A phenylalanine at the start of a helix, just past a lysine-proline loop, is the landmark of this site on a response regulatory domain-containing protein from Candidatus Rokubacteria bacterium. The binder is a helical minibinder of 76 residues. All structures and effects described here come from computation, not from experiment.

Target: MMVSPVWISAAAKSSIISVYDGPVPQSDAPRRRILVVDDEQDIIDILQEHLATTYDVTSARDGRRALELVRATRPDLIFLDIAMRGIDGMDVLKAVKDFDPTIPVITITANTDTSLAAEVIKRGAFSYLPKPFDFRYLEHLAASALSR

Starting binder: MSEEEEREIMRLFIEAVAAGDYEKAEEYLDEMVEYIRKNKVLRYYYRHFSKYKRAGDREKARAIFELIAEYARRMQ

Co-folded model of the target and the binder:
């Protein structure tokens, strides 16, 4: 897939969708909110750069701050680094699901081990995303999680 | 480097990756180092490429070329 997110499929273009070639006047609906949780600022930076064109993005560098933001803002989607200093990421996943099981959590890991992926799904994660990111896959996961 | 030159080298990189000419792809990538520094996603990928290259992991280094090429196609 090589087209940008602004590319609309031929079927969508032939439907009722208005075509506007300047800055798109957004509907009054608020942008979906994404929380990015990772203790590495570089990871936060690249996710914010990529996602902020479409979503309202907030970030946290540790689990305590992440849970404060979950309670304060109730994000529509969370990207959560499971490898954040060992057990902190799994504790955050559990706490988010205890707070509101309807908030999708996409876990991030440097580990491509399929047993870790299965474990996070078993614990209620919507999906997982290995590093280094495939940003097309990331966009697909975000759209899928938010379309629920 | 001018914006036109950056775009042309990136296009040549994409073509080299598609052709499986990873030696040529690496040469083009080296010509784009300053351009890569300006883009956080490309810097992220380049960091992983450098790591795998130093480790001698040719398969993973080549997989990074595919990720860069795919990301760059969206910018064309």
């Amino acid at each position: 897939m090589m087209v940008s997110p602004v590319w609309i499929s031929a079927a969508a273009k032939s439907s009722i969708i208005s075509v506007y070639d300047g800055p798109v006047p957004q509907s009054d609906a608020p942008r979906r909110r994404i929380l990015v949780v990772d203790d590495e600022q570089d990871i936060i930076d690249i996710l914010q750069e990529h996602l902020a064109t479409t979503y309202d993005v907030t970030s946290a560098r540790d689990g305590r701050r992440a849970l404060e933001l979950v309670r304060a803002t109730r994000p529509d989607l969370i990207f959560l680094d499971i490898a954040m200093r060992g057990i902190d990421g799994m504790d955050v996943l559990k706490a988010v699901k205890d707070f509101d099981p309807t908030i999708p959590v996409i876990t991030i890991t440097a580990n491509t081990d399929t047993s870790l992926a299965a474990e996070v799904i078993k614990r209620g994660a919507f999906s997982y995303l290995p590093k280094p990111f495939d940003f097309r896959y990331l966009e697909h996961l975000a759209a899928s999680a938010l379309s629920r | 480097m001018s914006e036109e030159e950056e775009r042309e080298i990136m296009r040549l990189f994409i073509e080299a990756v598609a052709a499986g000419d990873y030696e040529k792809a690496e040469e083009y990538l080296d010509e784009m180092v300053e351009y890569i520094r300006k883009n956080k996603v490309l810097r992220y990928y380049y960091r992983h490429f450098s790591k795998y290259k130093r480790a001698g992991d040719r398969e993973k280094a080549r997989a990074i070329f595919e990720l860069i090429a795919e990301y760059a196609r969206r910018m064309q």

On the target, that phenylalanine is F135. The loop before it runs from K131 to D134, and R136 and E139 follow it. A neighbouring helix supplies hydrophobic I43 and I46, acidic D42, D45 and E49, and H50. The binder meets this surface with helix 3 (contact positions 40 to 48) and helix 4 (64 to 74). Each trial edits the running best, initially the starting binder.

Trial 1 changes Y to K at position 45 and R to N at position 74. Y45 hydrogen-bonds to the target's F133 backbone and packs on F135, while R74 forms a salt bridge with its E139. When these edits are applied, predicted binding weakens sharply. No reliable pose emerges, perhaps because an aromatic ring and a charge pair go at once.

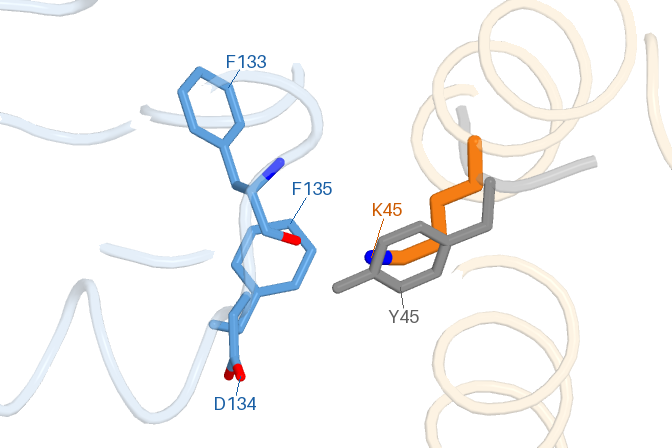
Y to K at position 45 near target F133, D134 and F135, with the old side chain gray, the new one orange and target residues blue. Throughout, dashed lines are the polar contacts of just the one model drawn; the description keeps to bonds found in a majority of the models.

Trial 2 changes Y to F at position 45, the tyrosine bonded to the target's F133 backbone, and L to F at position 67, which rests on its D134. Predicted affinity falls far below the running best. The complex has no dependable placement; the missing hydroxyl or the added bulk at 67 could be responsible.

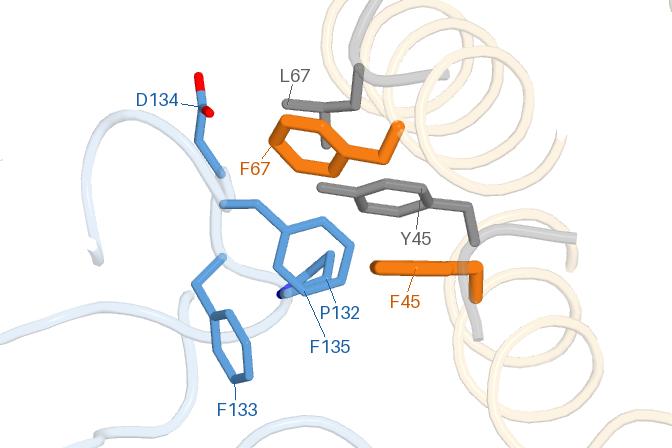
L to F at position 67 and Y to F at position 45, with target P132 to F135.

Trial 3 changes K to Q at position 40 and L to P at position 67. K40 lies against the target's D45 and E49, and L67 against its D134. If the binder takes these on, engagement will likely be badly impaired. The pose is uncertain. Proline tends to break helices, and glutamine gives up a positive charge beside acids.

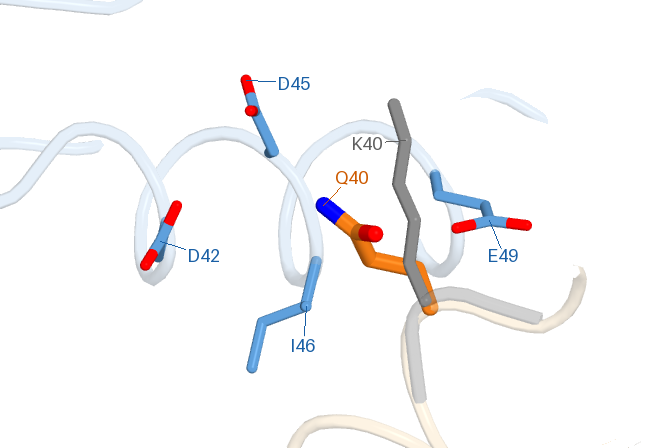
K to Q at position 40, overlaid on the earlier pose, with target D42, D45, I46 and E49.

Trial 4 changes H to Y at position 48 and E to D at position 70. H48 packs on the target's P132, and E70 packs and pairs with its R136. With these applied, predicted binding is enhanced, and the variant becomes the running best. The pose shifts: Y48 covers the target's K131 as well as P132, and D70 keeps the salt bridge. A broader ring plausibly suits the proline, though the edits share the credit.

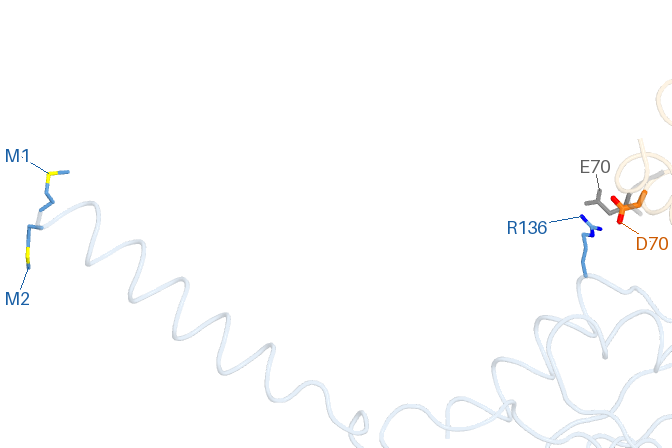
E to D at position 70, with target M1, M2 and R136.

Trial 5 changes V to E at position 41 and D to I at position 70. V41 packs on the target's I46 and F135, and D70 pairs with its R136. Contact with the target is predicted to weaken. In a shifted pose, E41 hydrogen-bonds to the target's H50 but sits near its like-charged E49, and I70 only grazes its I17. The binder's Y44 also loses a hydrogen bond to the target's F133 backbone. Repulsion and the lost polar links probably outweigh the gains.

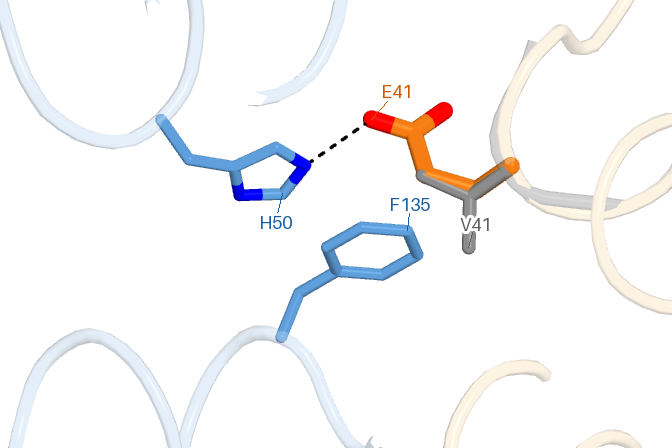
V to E at position 41, with the old binder overlaid on the new pose, beside target H50 and F135.

Trial 6 changes Y to S at position 48, which covers the target's K131 and P132, and R to Y at position 74, the partner of its E139. Computed affinity drops steeply. No convincing pose is found. Serine is probably too small to cover the loop, and tyrosine cannot supply arginine's charge.

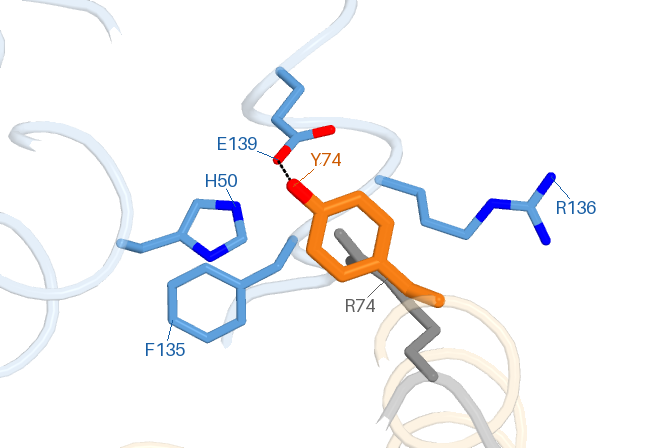
R to Y at position 74, with target H50, F135, R136 and E139.

Trial 7 changes Y to L at position 48 and D to Q at position 70, which touch the target's K131 and P132, and its R136, respectively. Engagement will likely be severely impaired. The binder finds no settled position, which may reflect losing both the flat ring and the acid.

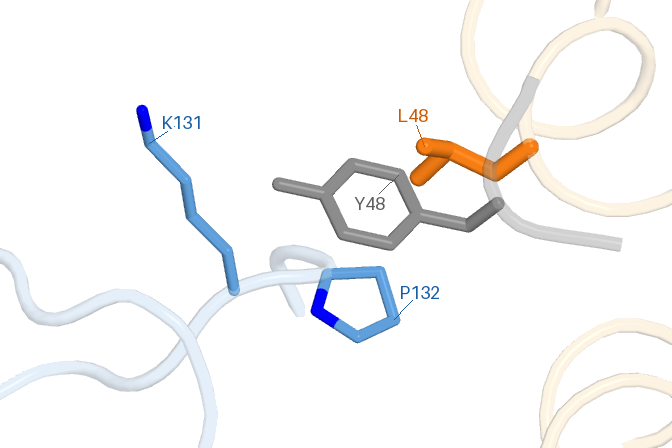
Y to L at position 48, with target K131 and P132.

Trial 8 changes Y to H at position 45 and L to Y at position 67. Both old residues now touch the target's P132; Y45 also holds its F133 backbone and F135, and L67 its D134. Binding is presumably much reduced. Without a trustworthy pose the cause is open, but histidine has a shorter reach and tyrosine may crowd the loop.

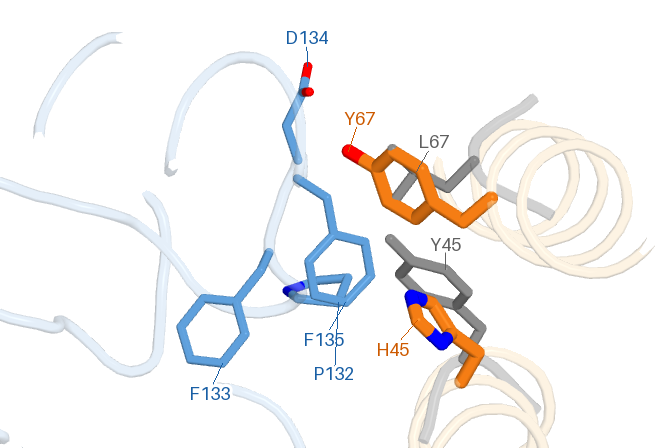
Y to H at position 45 and L to Y at position 67, with target P132 to F135.

Trial 9 changes Y to D at position 44 and Y to T at position 48. Y44 packs on the target's I43, I46, P132 and F133 and hydrogen-bonds to the F133 backbone, while Y48 covers K131 and P132. Predicted binding weakens greatly. No clear pose results. Aspartate would put a charge on a hydrophobic patch bordered by acids, a likely mismatch.

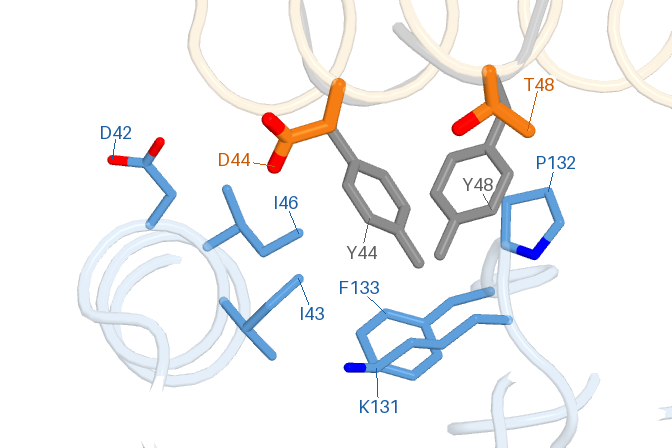
Y to D at position 44 and Y to T at position 48, overlaid on the earlier pose, with target D42, I43, I46 and K131 to F133.

Trial 10 changes K to R at position 40 and V to S at position 41. K40 forms a salt bridge with the target's D45, and V41 packs on its I46 and F135. Predicted affinity rises far above the running best, and both edits are carried forward. The pose shifts, with R40 bridging the target's D45 and E49 and lying on I46. S41 hydrogen-bonds to its E49 and H50 while still touching F135, and the binder's Y71 gains contact with H50. Arginine's broad charged group and serine's small neutral hydroxyl both seem suited to this acidic helix.

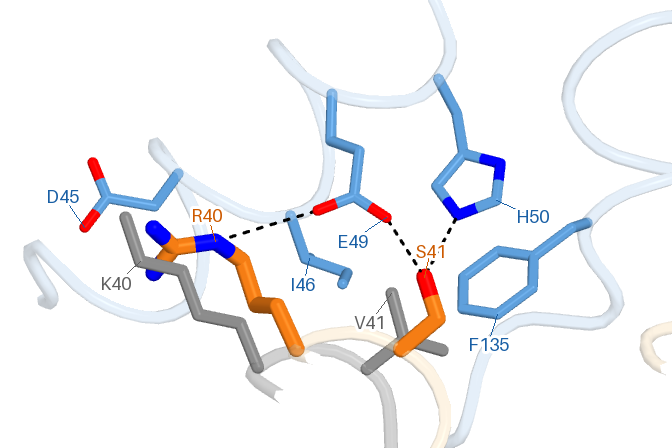
K to R at position 40 and V to S at position 41, with target D45, I46, E49, H50 and F135.

Trial 11 changes R to K at position 47, which by now only brushes the target's D42, and A to I at position 61, which makes no lasting target contact. Engagement will likely be enhanced, so this becomes the running best. K47 is just as marginal and I61 has no steady partner either, leaving the gain unexplained by contacts.

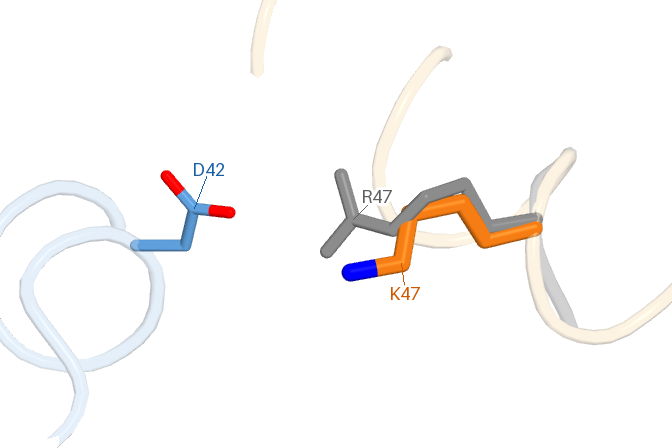
R to K at position 47, with target D42.

Trial 12 changes K to M at position 47, at the fringe of the target's D42, and L to K at position 67, on its D134. Predicted binding is greatly reduced. The pose shifts, placing M47 on the target's D42 and I43 and K67 on its P132. The binder's R40 loses target D45, and S41 its bond to target E49, which probably costs more than the new contacts return.

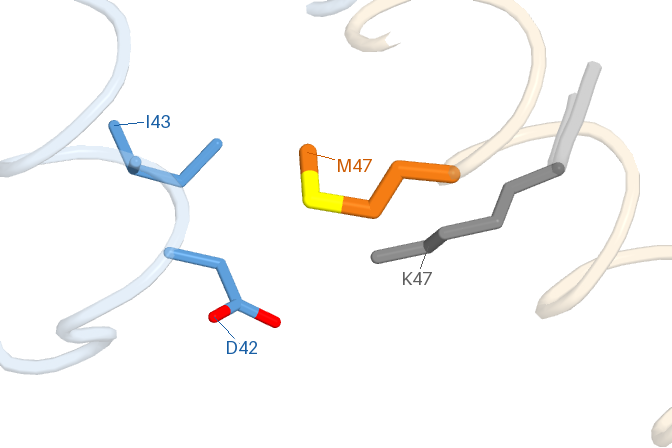
K to M at position 47, with target D42 and I43.

Trial 13 changes Y to V at position 48 and R to K at position 74. Y48 rests on the target's P132, while R74 packs on its R136 and pairs with E139. Contact with the target should weaken, by prediction. V48 still touches the proline, but K74 misses E139 and sits near the like-charged R136. The binder's S41 also loses target E49. Lysine may lack the reach needed at 74.

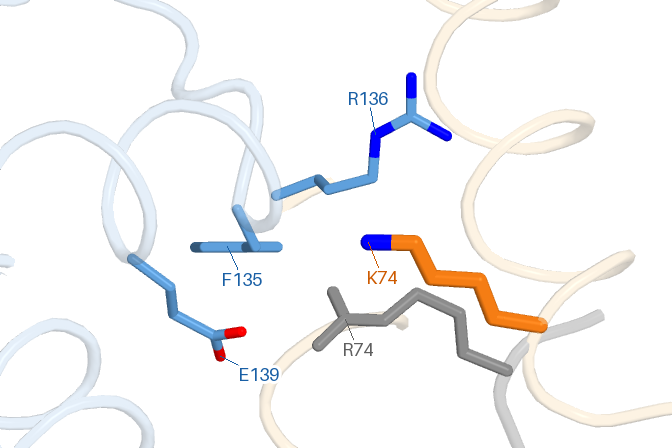
R to K at position 74, with target F135, R136 and E139.

Trial 14 changes K to I at position 47, barely in reach of the target's D42, and Y to N at position 71, which packs on its H50 and F135. Computed affinity falls a long way. I47 only skims the target and N71 keeps no steady contact, while the binder's R40 and S41 lose their links to target D45 and E49, respectively. The ring at 71 may help hold the whole arrangement.

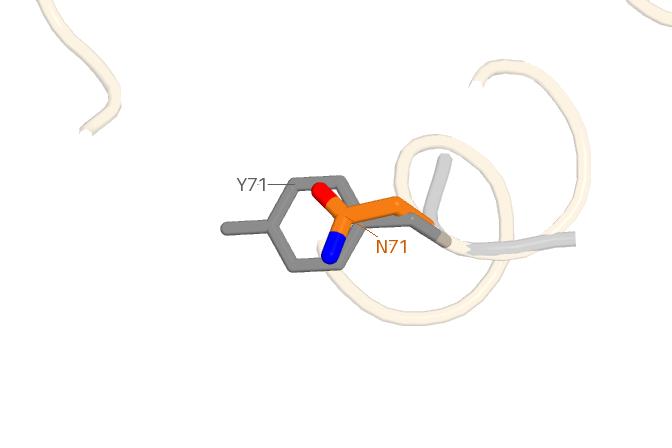
Y to N at position 71, with the old binder overlaid on the new pose and no target residue near enough to draw.

Trial 15 changes R to N at position 40 and Y to L at position 44. R40 bridges the target's D45 and E49, and Y44 spans its I46, P132, F133 and F135. Engagement will likely be strongly impaired. N40 reaches only the target's E49, through packing and a hydrogen bond, and L44 only its I43 and I46. Lost salt bridges and a lost hold on the loop are plausible causes.

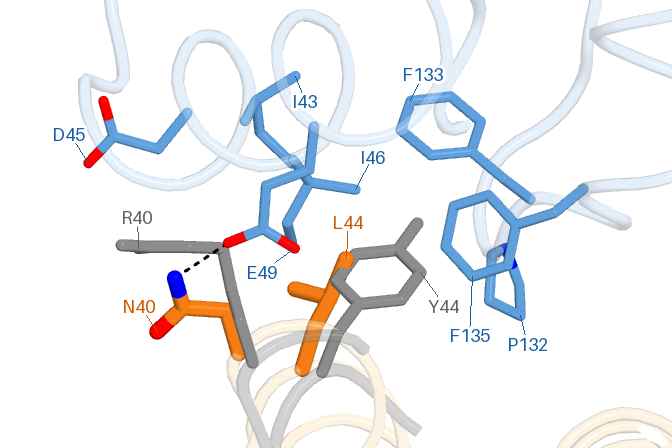
Y to L at position 44 and R to N at position 40, with target I43, D45, I46, E49, P132, F133 and F135.

Trial 16 changes R to H at position 40, the partner of the target's D45 and E49, and K to H at position 47, loosely beside its D42. Binding is presumably far weaker. H40 hydrogen-bonds to the target's H50 and packs around it, and H47 reaches target E40 and I43, but the binder's S41 loses its hydrogen bonds. Mostly neutral histidine seems a poor substitute for arginine among acids.

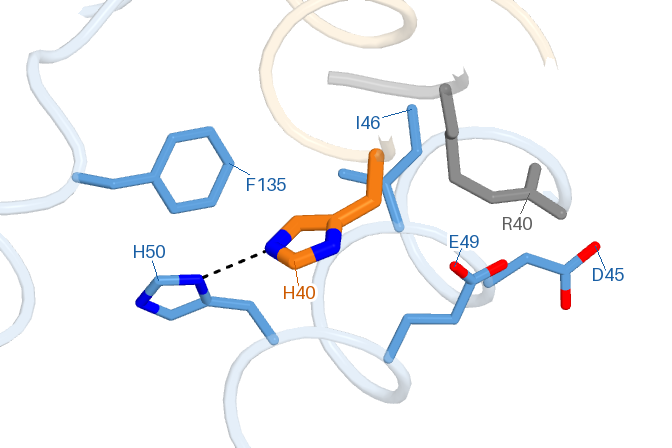
R to H at position 40, with target D45, I46, E49, H50 and F135.

Trial 17 changes R to K at position 40, which pairs with the target's D45 and E49, and Y to Q at position 48, which lies on its P132. Predicted binding weakens. K40 merely packs on the target's I46 and Q48 scarcely meets P132, although the binder's K47 gains a salt bridge with target D42. Charge alone appears insufficient at 40, though the lost ring may also contribute.

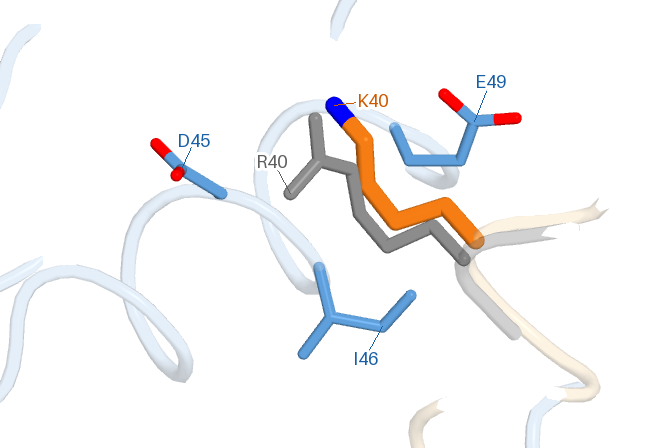
R to K at position 40, with target D45, I46 and E49.

Trial 18 changes Y to K at position 44 and D to E at position 70. Y44 links the target's I46 to its loop, and D70 pairs with its R136 while lying near the like-charged D134. Modelled affinity decreases sharply. No credible pose remains. Since the starting binder docks with E70, the lysine is the likelier cause.

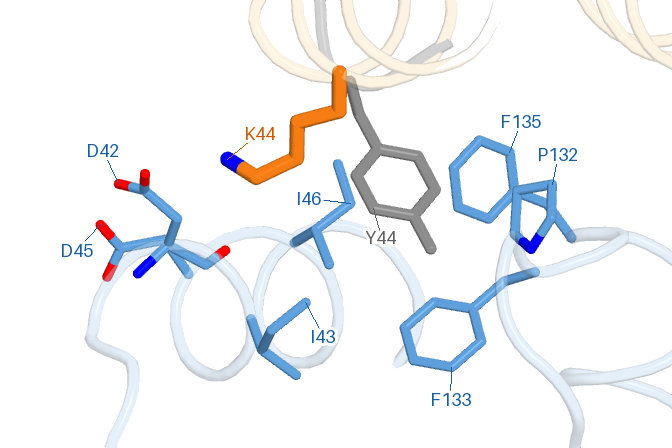
Y to K at position 44, overlaid on the earlier pose, with target D42, I43, D45, I46, P132, F133 and F135.

Trial 19 changes R to Y at position 40, which bridges the target's D45 and E49, and L to Y at position 67, which rests on its D134. Engagement will likely be heavily impaired. Y67 spreads over the target's P132 to D134, but Y40 only packs on its D45, and the binder's S41 loses target E49. Extra packing apparently cannot replace the salt bridges.

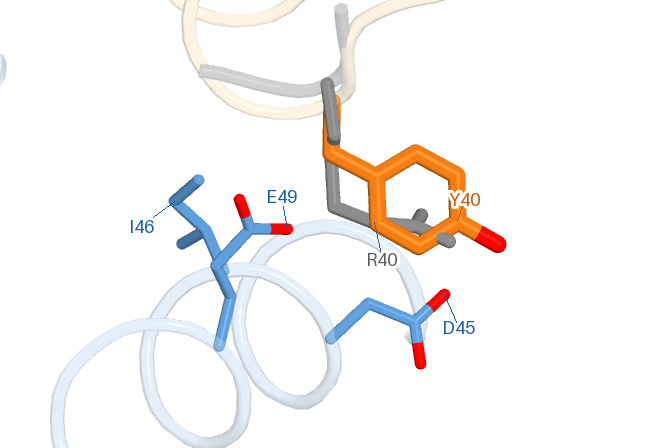
R to Y at position 40, with target D45, I46 and E49.

The best design overall comes from trial 11 and carries the edits of trials 4, 10 and 11. It is predicted to bind far better than the starting binder, with a confidently modelled interface.

Final binder: MSEEEEREIMRLFIEAVAAGDYEKAEEYLDEMVEYIRKNRSLRYYYKYFSKYKRAGDREKIRAIFELIADYARRMQ

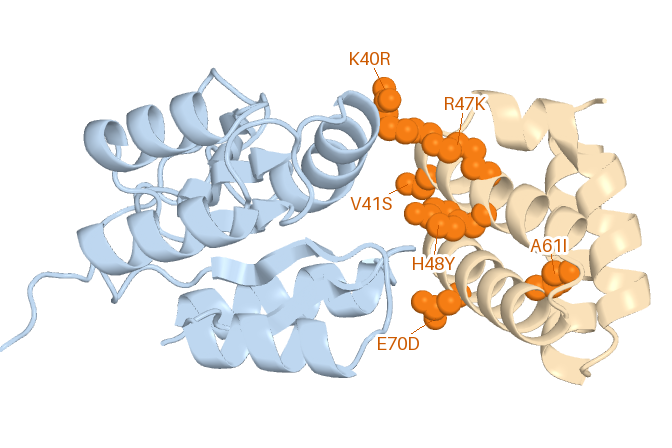
The final complex, with the target pale blue, the binder pale orange and side chains that differ from the start as orange spheres.

The predictions favor a binder with an aromatic centre and matched charges at its edges, though paired edits leave each position's share uncertain. At the centre, they favor tyrosines at binder positions 44 and 45 to pack on the target's F135 and hydrogen-bond to its F133 backbone, at 48 to cover P132, and at 71 to meet H50 and F135. The binder's I64 and L67 add compact hydrophobic packing on the target's P132 and D134.

At one edge, the predictions favor arginine at 40 for the target's D45 and E49, beside a small hydrogen-bonding serine at 41 for E49 and H50. At the other, they favor an acid at 70 for the target's R136 and arginine at 74 for its E139. K47 and I61 accompany a predicted gain without a clear interface role. They argue against removing the central rings, putting a charge at 44 or an acid at 41, placing proline, lysine or an aromatic at 67, and adding packing at the expense of the polar network around the target's E49.